How does a small protein grip a surface where oily side chains, charged groups and the exposed backbone of a strand lie side by side? Each calls for different chemistry, and any polar group stripped of water needs a new partner. That is the problem facing this 94-residue minibinder on small nuclear ribonucleoprotein F, a member of the spliceosome's Sm ring.

Target sequence: MSLPLNPKPFLNGLTGKPVMVKLKWGMEYKGYLVSVDGYMNMQLANTEDYIDGALSGHLGDVLIRCNNVRYIRGVEEEEEDGEMRE

Starting binder: SEYTLEEVKQMIREEIKILRKNGYIDEAETLEDVLKVLDEEPNDDFLFDVSDTVQILLEGDYLTIFFFEAEPGDSPDEKPPKWNYKVLKILKNQ

The two are predicted to dock like this:
Amino acid sequence: MSLPLNPKPFLNGLTGKPVMVKLKWGMEYKGYLVSVDGYMNMQLANTEDYIDGALSGHLGDVLIRCNNVRYIRGVEEEEEDGEMRE
Amino acid sequence: SEYTLEEVKQMIREEIKILRKNGYIDEAETLEDVLKVLDEEPNDDFLFDVSDTVQILLEGDYLTIFFFEAEPGDSPDEKPPKWNYKVLKILKNQ
């Protein structure tokens, strides 16, 4: 495990991958991290919003201003959809 | 610097008290979320945006605190490092 000097390597490592972003008002956005700038302003693609853990809607491309972010985490990437019913 | 999970939580609770006393409510709430995540022991790594100058990374058994130093005022000699950090290793045993 390398010594982290700043948060950028973590954020760069998530670029192009699915993420979950918790907003300060409690809502969560799940989408693909397209870009993040040095202030943690973020652009997500294929974004779904979640309220209380339940899918609430689809937002498409979303710009999240950094002052609204509580945290970001990576999520496991699914092969197709999240559920196989065979 | 190795700490037990309870020691790390106590350090965070003390910081929460200071933040609330000084009116930094959003920052305190973010630290309360850190406490919740520590209790859940998730497999995912989390980057918390505590304030404009402080972020916390949970990665494995490590909690890293990143500090953004204030912009240089009357110190044009050298820019201070934009980020400093402190790493806490959490000893998680049953």

All structures and binding outcomes here are computed, and none has been measured. Every swap is in the binder, and each variant is compared with the parent sequence, meaning the best design up to that point.

Binder Leu47 sits against the target's Pro7, Phe10, Leu11, Met40 and Ile72, while binder Trp83 touches target Asn6 and Pro7. How would you characterise the effect of L47A+W83F on binding?

Result: Strongly unfavourable, as predicted binding suffers badly. No reliable bound structure emerges. Alanine may leave a hydrophobic patch uncovered, but the two swaps cannot be separated, and neither is kept.

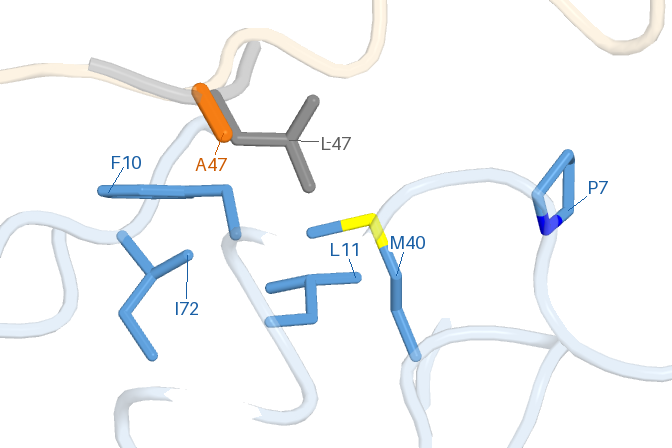
L47A amid target Pro7, Phe10, Leu11, Met40 and Ile72, with the old side chain gray, the new one orange and target residues blue. In every panel, a dashed line is a polar contact in that particular model; the text counts only contacts that most of the models share.

Phe66, on the binder's third strand, rests on target Leu5, Asn6 and Pro7. Suppose someone swapped in F66W: would that be an upgrade?

Result: No, a predicted downgrade. The binder's placement becomes uncertain, perhaps because the larger indole ring fits this stretch poorly.

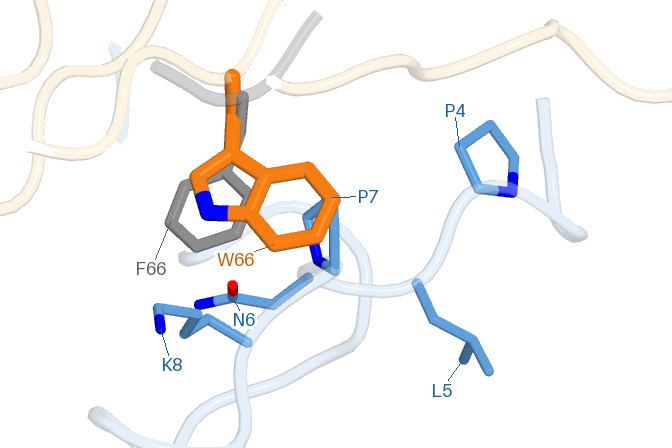
F66W beside target Pro4, Leu5, Asn6, Pro7 and Lys8.

Phe46, on the binder's first strand, lies against target Tyr71 and Arg73. If F46N went in, would the complex be more or less stable?

Result: Far less stable in the prediction, with no convincing bound arrangement. Small, polar asparagine probably cannot replace a broad ring against tyrosine and arginine.

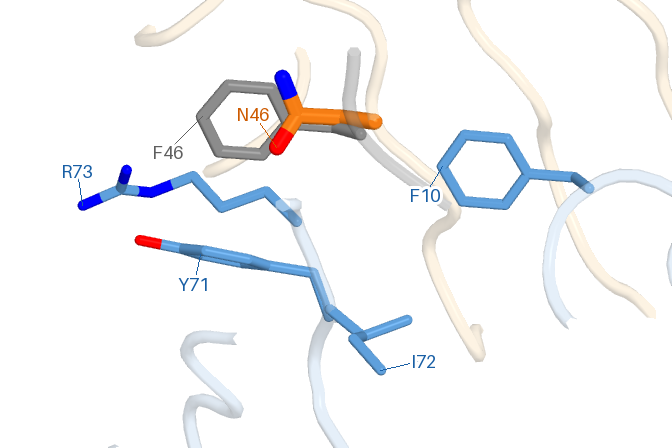
F46N with target Phe10, Tyr71, Ile72 and Arg73.

Binder Leu47, also on the first strand, meets the hydrophobic patch around target Phe10 and shares a backbone hydrogen bond with target Ile72. Assuming the L47Y variant were built, would it beat the parent sequence?

Result: Probably not; it is expected to fall short. Its contacts are unresolved, though placing a hydroxyl among oily side chains is a plausible cost.

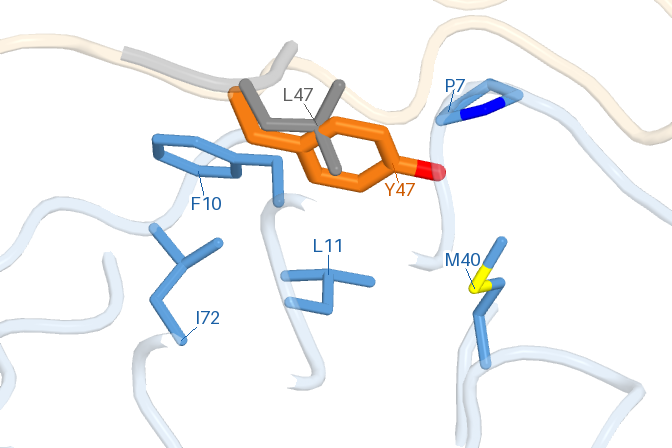
L47Y with target Pro7, Phe10, Leu11, Met40 and Ile72.

Does L47F, replacing the same leucine against target Pro7, Phe10, Leu11, Met40 and Ile72, make the association less stable?

Result: Yes, the modelled association becomes less stable. Phenylalanine keeps those neighbours and the backbone hydrogen bond, so the contacts do not explain the loss. A rigid ring may suit the space less well than branched leucine.

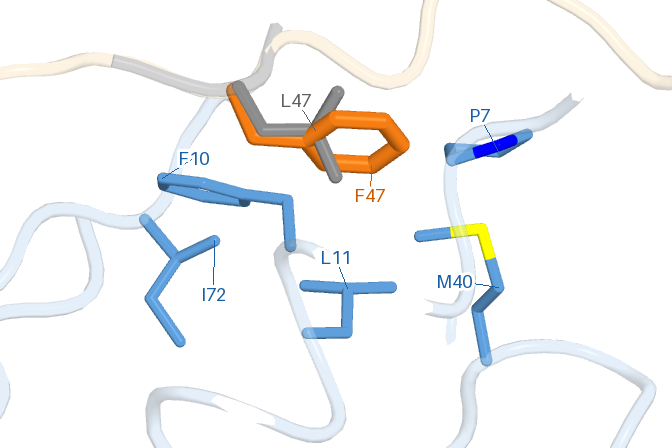
L47F among target Pro7, Phe10, Leu11, Met40 and Ile72.

Further along that strand, binder Phe48 leans on target Tyr71, and binder Asp49 touches target Met40 while pairing backbones with target Arg70. What effect does F48V+D49E have on binding?

Result: A very unfavourable one, by prediction, and the binder finds no dependable position. Losing the ring may be responsible, although the longer acid could also contribute.

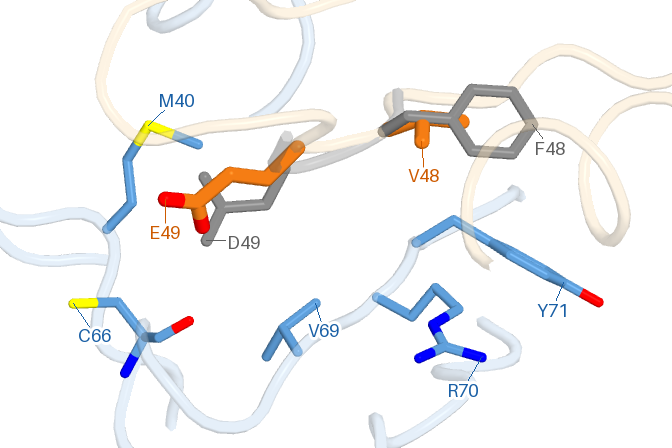
F48V+D49E near target Met40, Cys66, Val69, Arg70 and Tyr71.

Binder Phe46 and Phe48 both contact target Tyr71, and Phe46 also reaches target Arg73. Suppose someone swapped in F46I+F48D: would binding get an upgrade?

Result: No, a large computed downgrade, without a trustworthy bound structure. Removing both rings likely leaves the target's tyrosine poorly covered, but each swap's share is unknown.

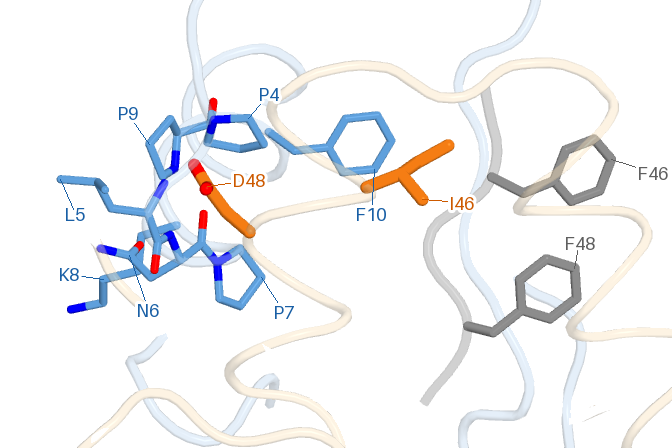
F46I+F48D laid onto the earlier design's pose, with target residues Pro4 through Phe10.

Glu29, on the binder's second helix, forms a salt bridge with target Arg70. With E29V, would the complex be more or less stable?

Result: About equally stable as modelled, so the parent sequence stays. Valine only grazes Arg70, and binder Thr30 loses its hydrogen bond to that arginine. Binder Asp33 also pairs with it, which may make the glutamate dispensable.

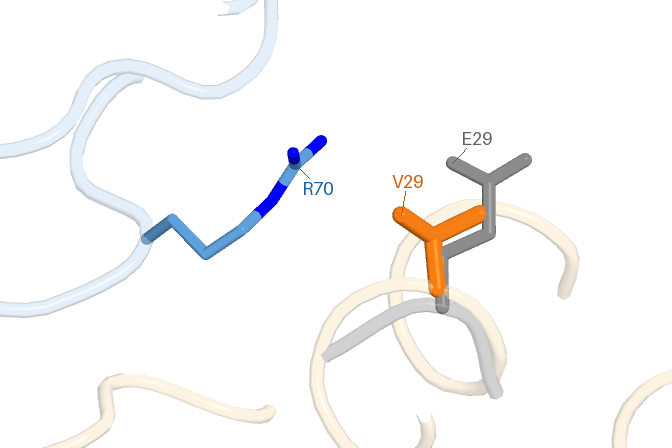
E29V next to target Arg70.

Binder Phe66 covers target Leu5, Asn6 and Pro7. Assuming the F66D variant were built, would it outdo the parent sequence?

Result: Probably not; predicted binding falls far short, and where the binder sits is unclear. Aspartate is costly to pull from water and presumably offers little to leucine and proline.

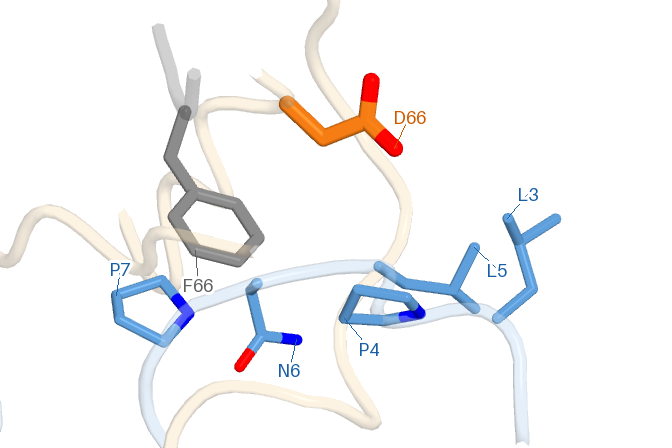
F66D laid onto the earlier design's pose, with target residues Leu3 through Pro7.

Binder Phe46 presents its ring to target Tyr71 and Arg73. Does F46Y make the association less stable?

Result: No, computed stability is about the same, and the swap is not carried forward. Tyrosine keeps both partners, suggesting that the ring is what counts. Elsewhere, the hydrogen bond from binder Thr30 to target Arg70 disappears.

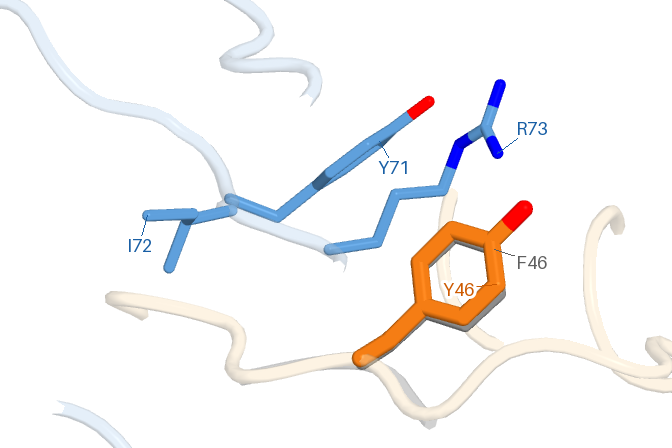
F46Y against target Tyr71, Ile72 and Arg73.

Asp44, in a binder loop, makes a salt bridge with target Arg73. How would you characterise the effect of D44R?

Result: Favourable: predicted binding improves, and D44R joins the parent sequence. The new arginine lies against Arg73 despite their like charges and forms a salt bridge with target Glu76. That pairing and the added surface contact probably outweigh the repulsion.

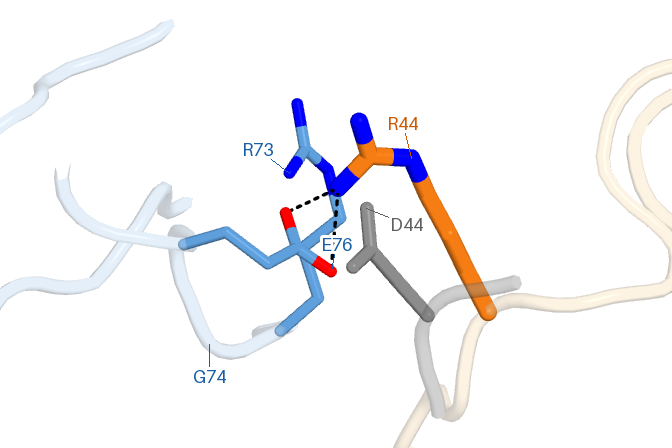
D44R with target Arg73, Gly74 and Glu76.

Binder Phe46 contacts target Tyr71 and Arg73, and Trp83, on the binder's fourth strand, touches target Asn6 and Pro7 in the starting complex. Would swapping in F46K+W83I be an upgrade?

Result: No, a steep predicted downgrade, with no well-defined complex. Loss of the ring at position 46 is a reasonable suspect given F46N, though this pair does not isolate it.

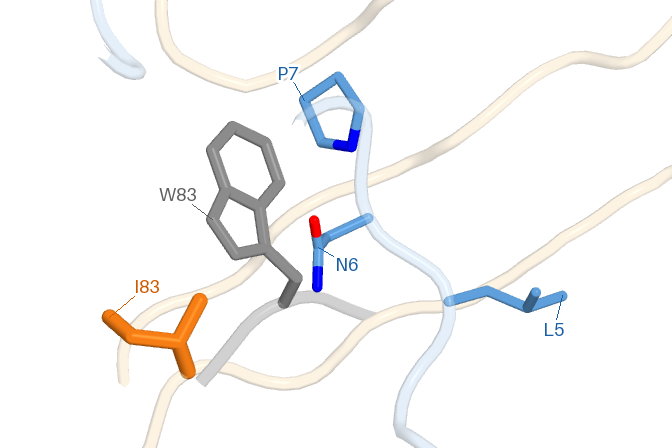
W83I, with the variant laid onto the earlier design's pose, near target Leu5, Asn6 and Pro7.

Binder Asp49 touches target Met40 and hydrogen-bonds, backbone to backbone, with target Arg70. If D49M went in, would the complex be more or less stable?

Result: More stable by prediction, so D49M is carried forward alongside D44R. Methionine preserves both contacts and reaches target Val69, while binder Tyr85 regains a starting contact with target Leu3. A flexible, nonpolar side chain likely suits these oily neighbours better than an acid.

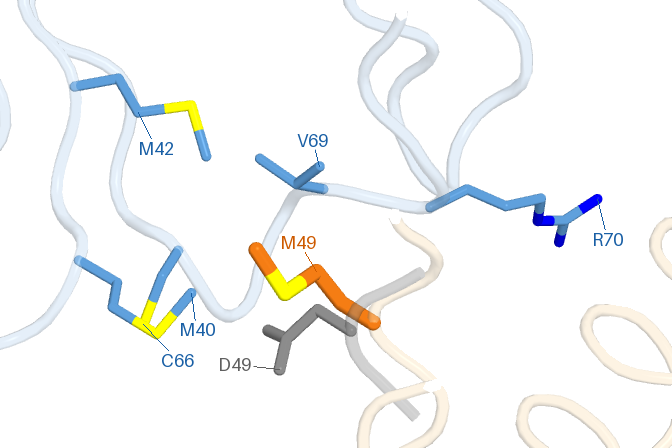
D49M among target Met40, Met42, Cys66, Val69 and Arg70.

Binder Phe48 rests against target Tyr71. Assuming the F48M variant were built, would it beat the parent sequence?

Result: Probably not; it is expected to fall far short. Methionine still touches Tyr71, but binder Met49 shifts from target Met40 to Met42 and Cys66, and binder Tyr85 leaves target Leu3. A flat ring may both match the tyrosine better and steady the surrounding interface.

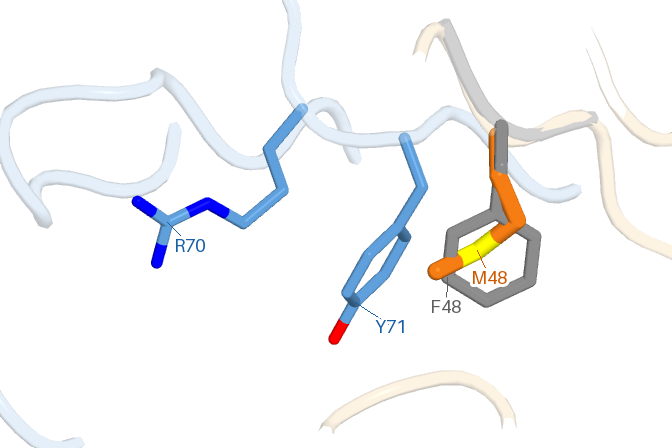
F48M beside target Arg70 and Tyr71.

Does F66E, which replaces the binder ring lying over target Leu5, Asn6 and Pro7, make the association less stable?

Result: Yes, the computed association is much less stable. Glutamate makes no lasting contact with the target, and binder Tyr85 loses target Leu3. As with aspartate, an acid seems a poor substitute for nonpolar surface here.

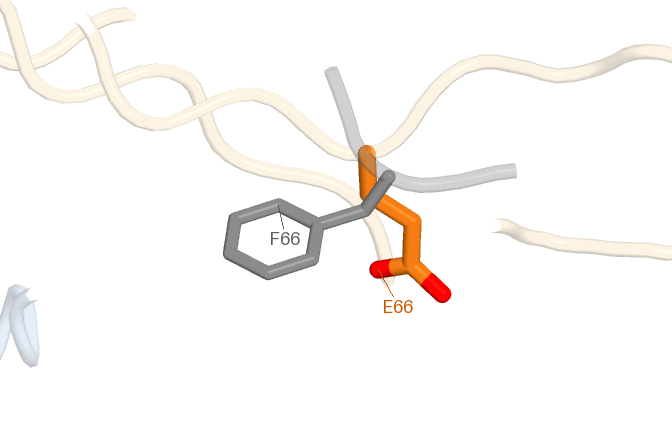
F66E, with the old binder laid onto the new pose and no target residue close enough to draw.

Binder Leu47 now contacts target Pro7, Phe10, Leu11 and Ile72, while binder Phe66 meets target Leu5, Asn6 and Pro7. What is the effect of L47F+F66A?

Result: Unfavourable: predicted binding suffers. Phe47 retains the leucine's contacts, but Ala66 has no consistent partner. Binder Met49 gains target Cys66, and binder Arg44 loses its salt bridge to target Glu76. L47F is already unfavourable alone in an earlier parent sequence, so the alanine's cost is uncertain.

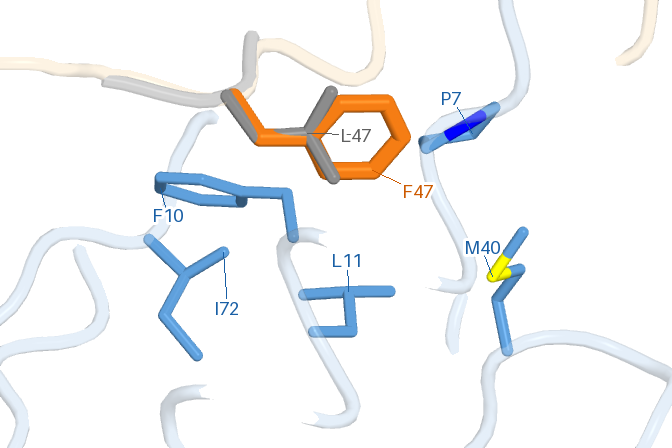
L47F surrounded by target Pro7, Phe10, Leu11, Met40 and Ile72.

In the current parent sequence, neither the loop residue Ala70 nor the strand residue Trp83 holds a steady contact with the target. Suppose someone swapped in A70Y+W83I: would that be an upgrade?

Result: Yes, a predicted upgrade, and both swaps are kept. Ile83 touches target Asn6, while Tyr70 has no regular target partner. Binder Met49, Phe68 and Pro76 gain contacts with target Cys66, Pro7 and Tyr39, respectively. The binder may settle more snugly, but neither swap can take sole credit.

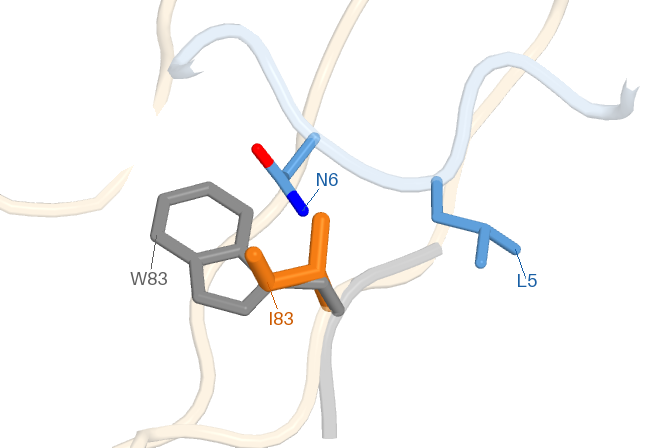
W83I near target Leu5 and Asn6.

Binder Phe48 meets target Tyr71, and the binder's loop residue Pro76 lies on target Gly38 and Tyr39. If F48I+P76D went in, would the complex be more or less stable?

Result: Much less stable as modelled, and neither swap is kept. Ile48 still touches Tyr71, but Asp76 has no persistent contact. Binder Asp33 loses a salt bridge to target Lys22, and binder Arg44 loses a hydrogen bond to the backbone of target Gly74. Both the missing aromatic ring and the lost loop contacts could contribute.

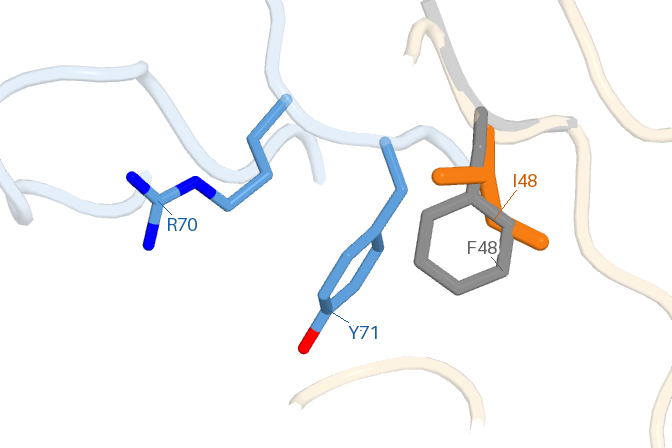
F48I beside target Arg70 and Tyr71.

The best design overall carries D44R+D49M+A70Y+W83I. It is predicted to bind far better than the starting binder, with a confidently modelled interface.

Final binder: SEYTLEEVKQMIREEIKILRKNGYIDEAETLEDVLKVLDEEPNRDFLFMVSDTVQILLEGDYLTIFFFEYEPGDSPDEKPPKINYKVLKILKNQ

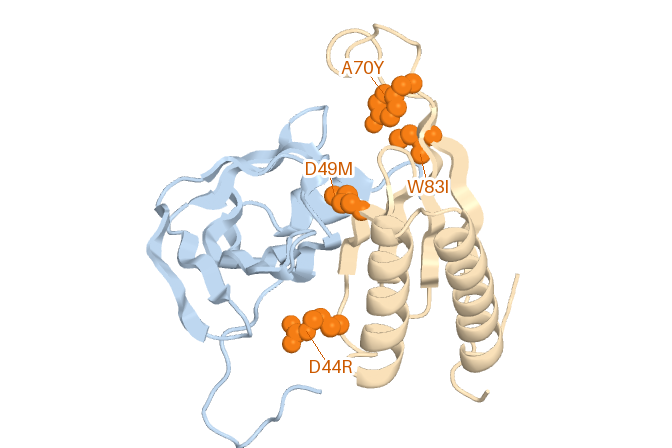
The whole final complex, with the target pale blue, the binder pale orange and side chains that differ from the start as orange spheres.

What, then, does this target want from a binder? The predictions favour a strand that pairs with the backbone of target Arg70 and Ile72 and carries hydrophobic side chains. Along it, binder position 46 does best with phenylalanine or tyrosine, 47 with leucine against the patch around target Phe10, 48 with phenylalanine against target Tyr71, and 49 with methionine rather than aspartate. A further phenylalanine at binder position 66 covers target Leu5 through Pro7.

At the rim, the predictions favour binder Arg44, within reach of target Glu76, and binder Tyr70 and Ile83 as a pair, while the salt bridge from binder Glu29 appears optional. They argue against giving up the rings at binder positions 46 and 48, putting a ring at 47, or placing an acid or tryptophan at 66.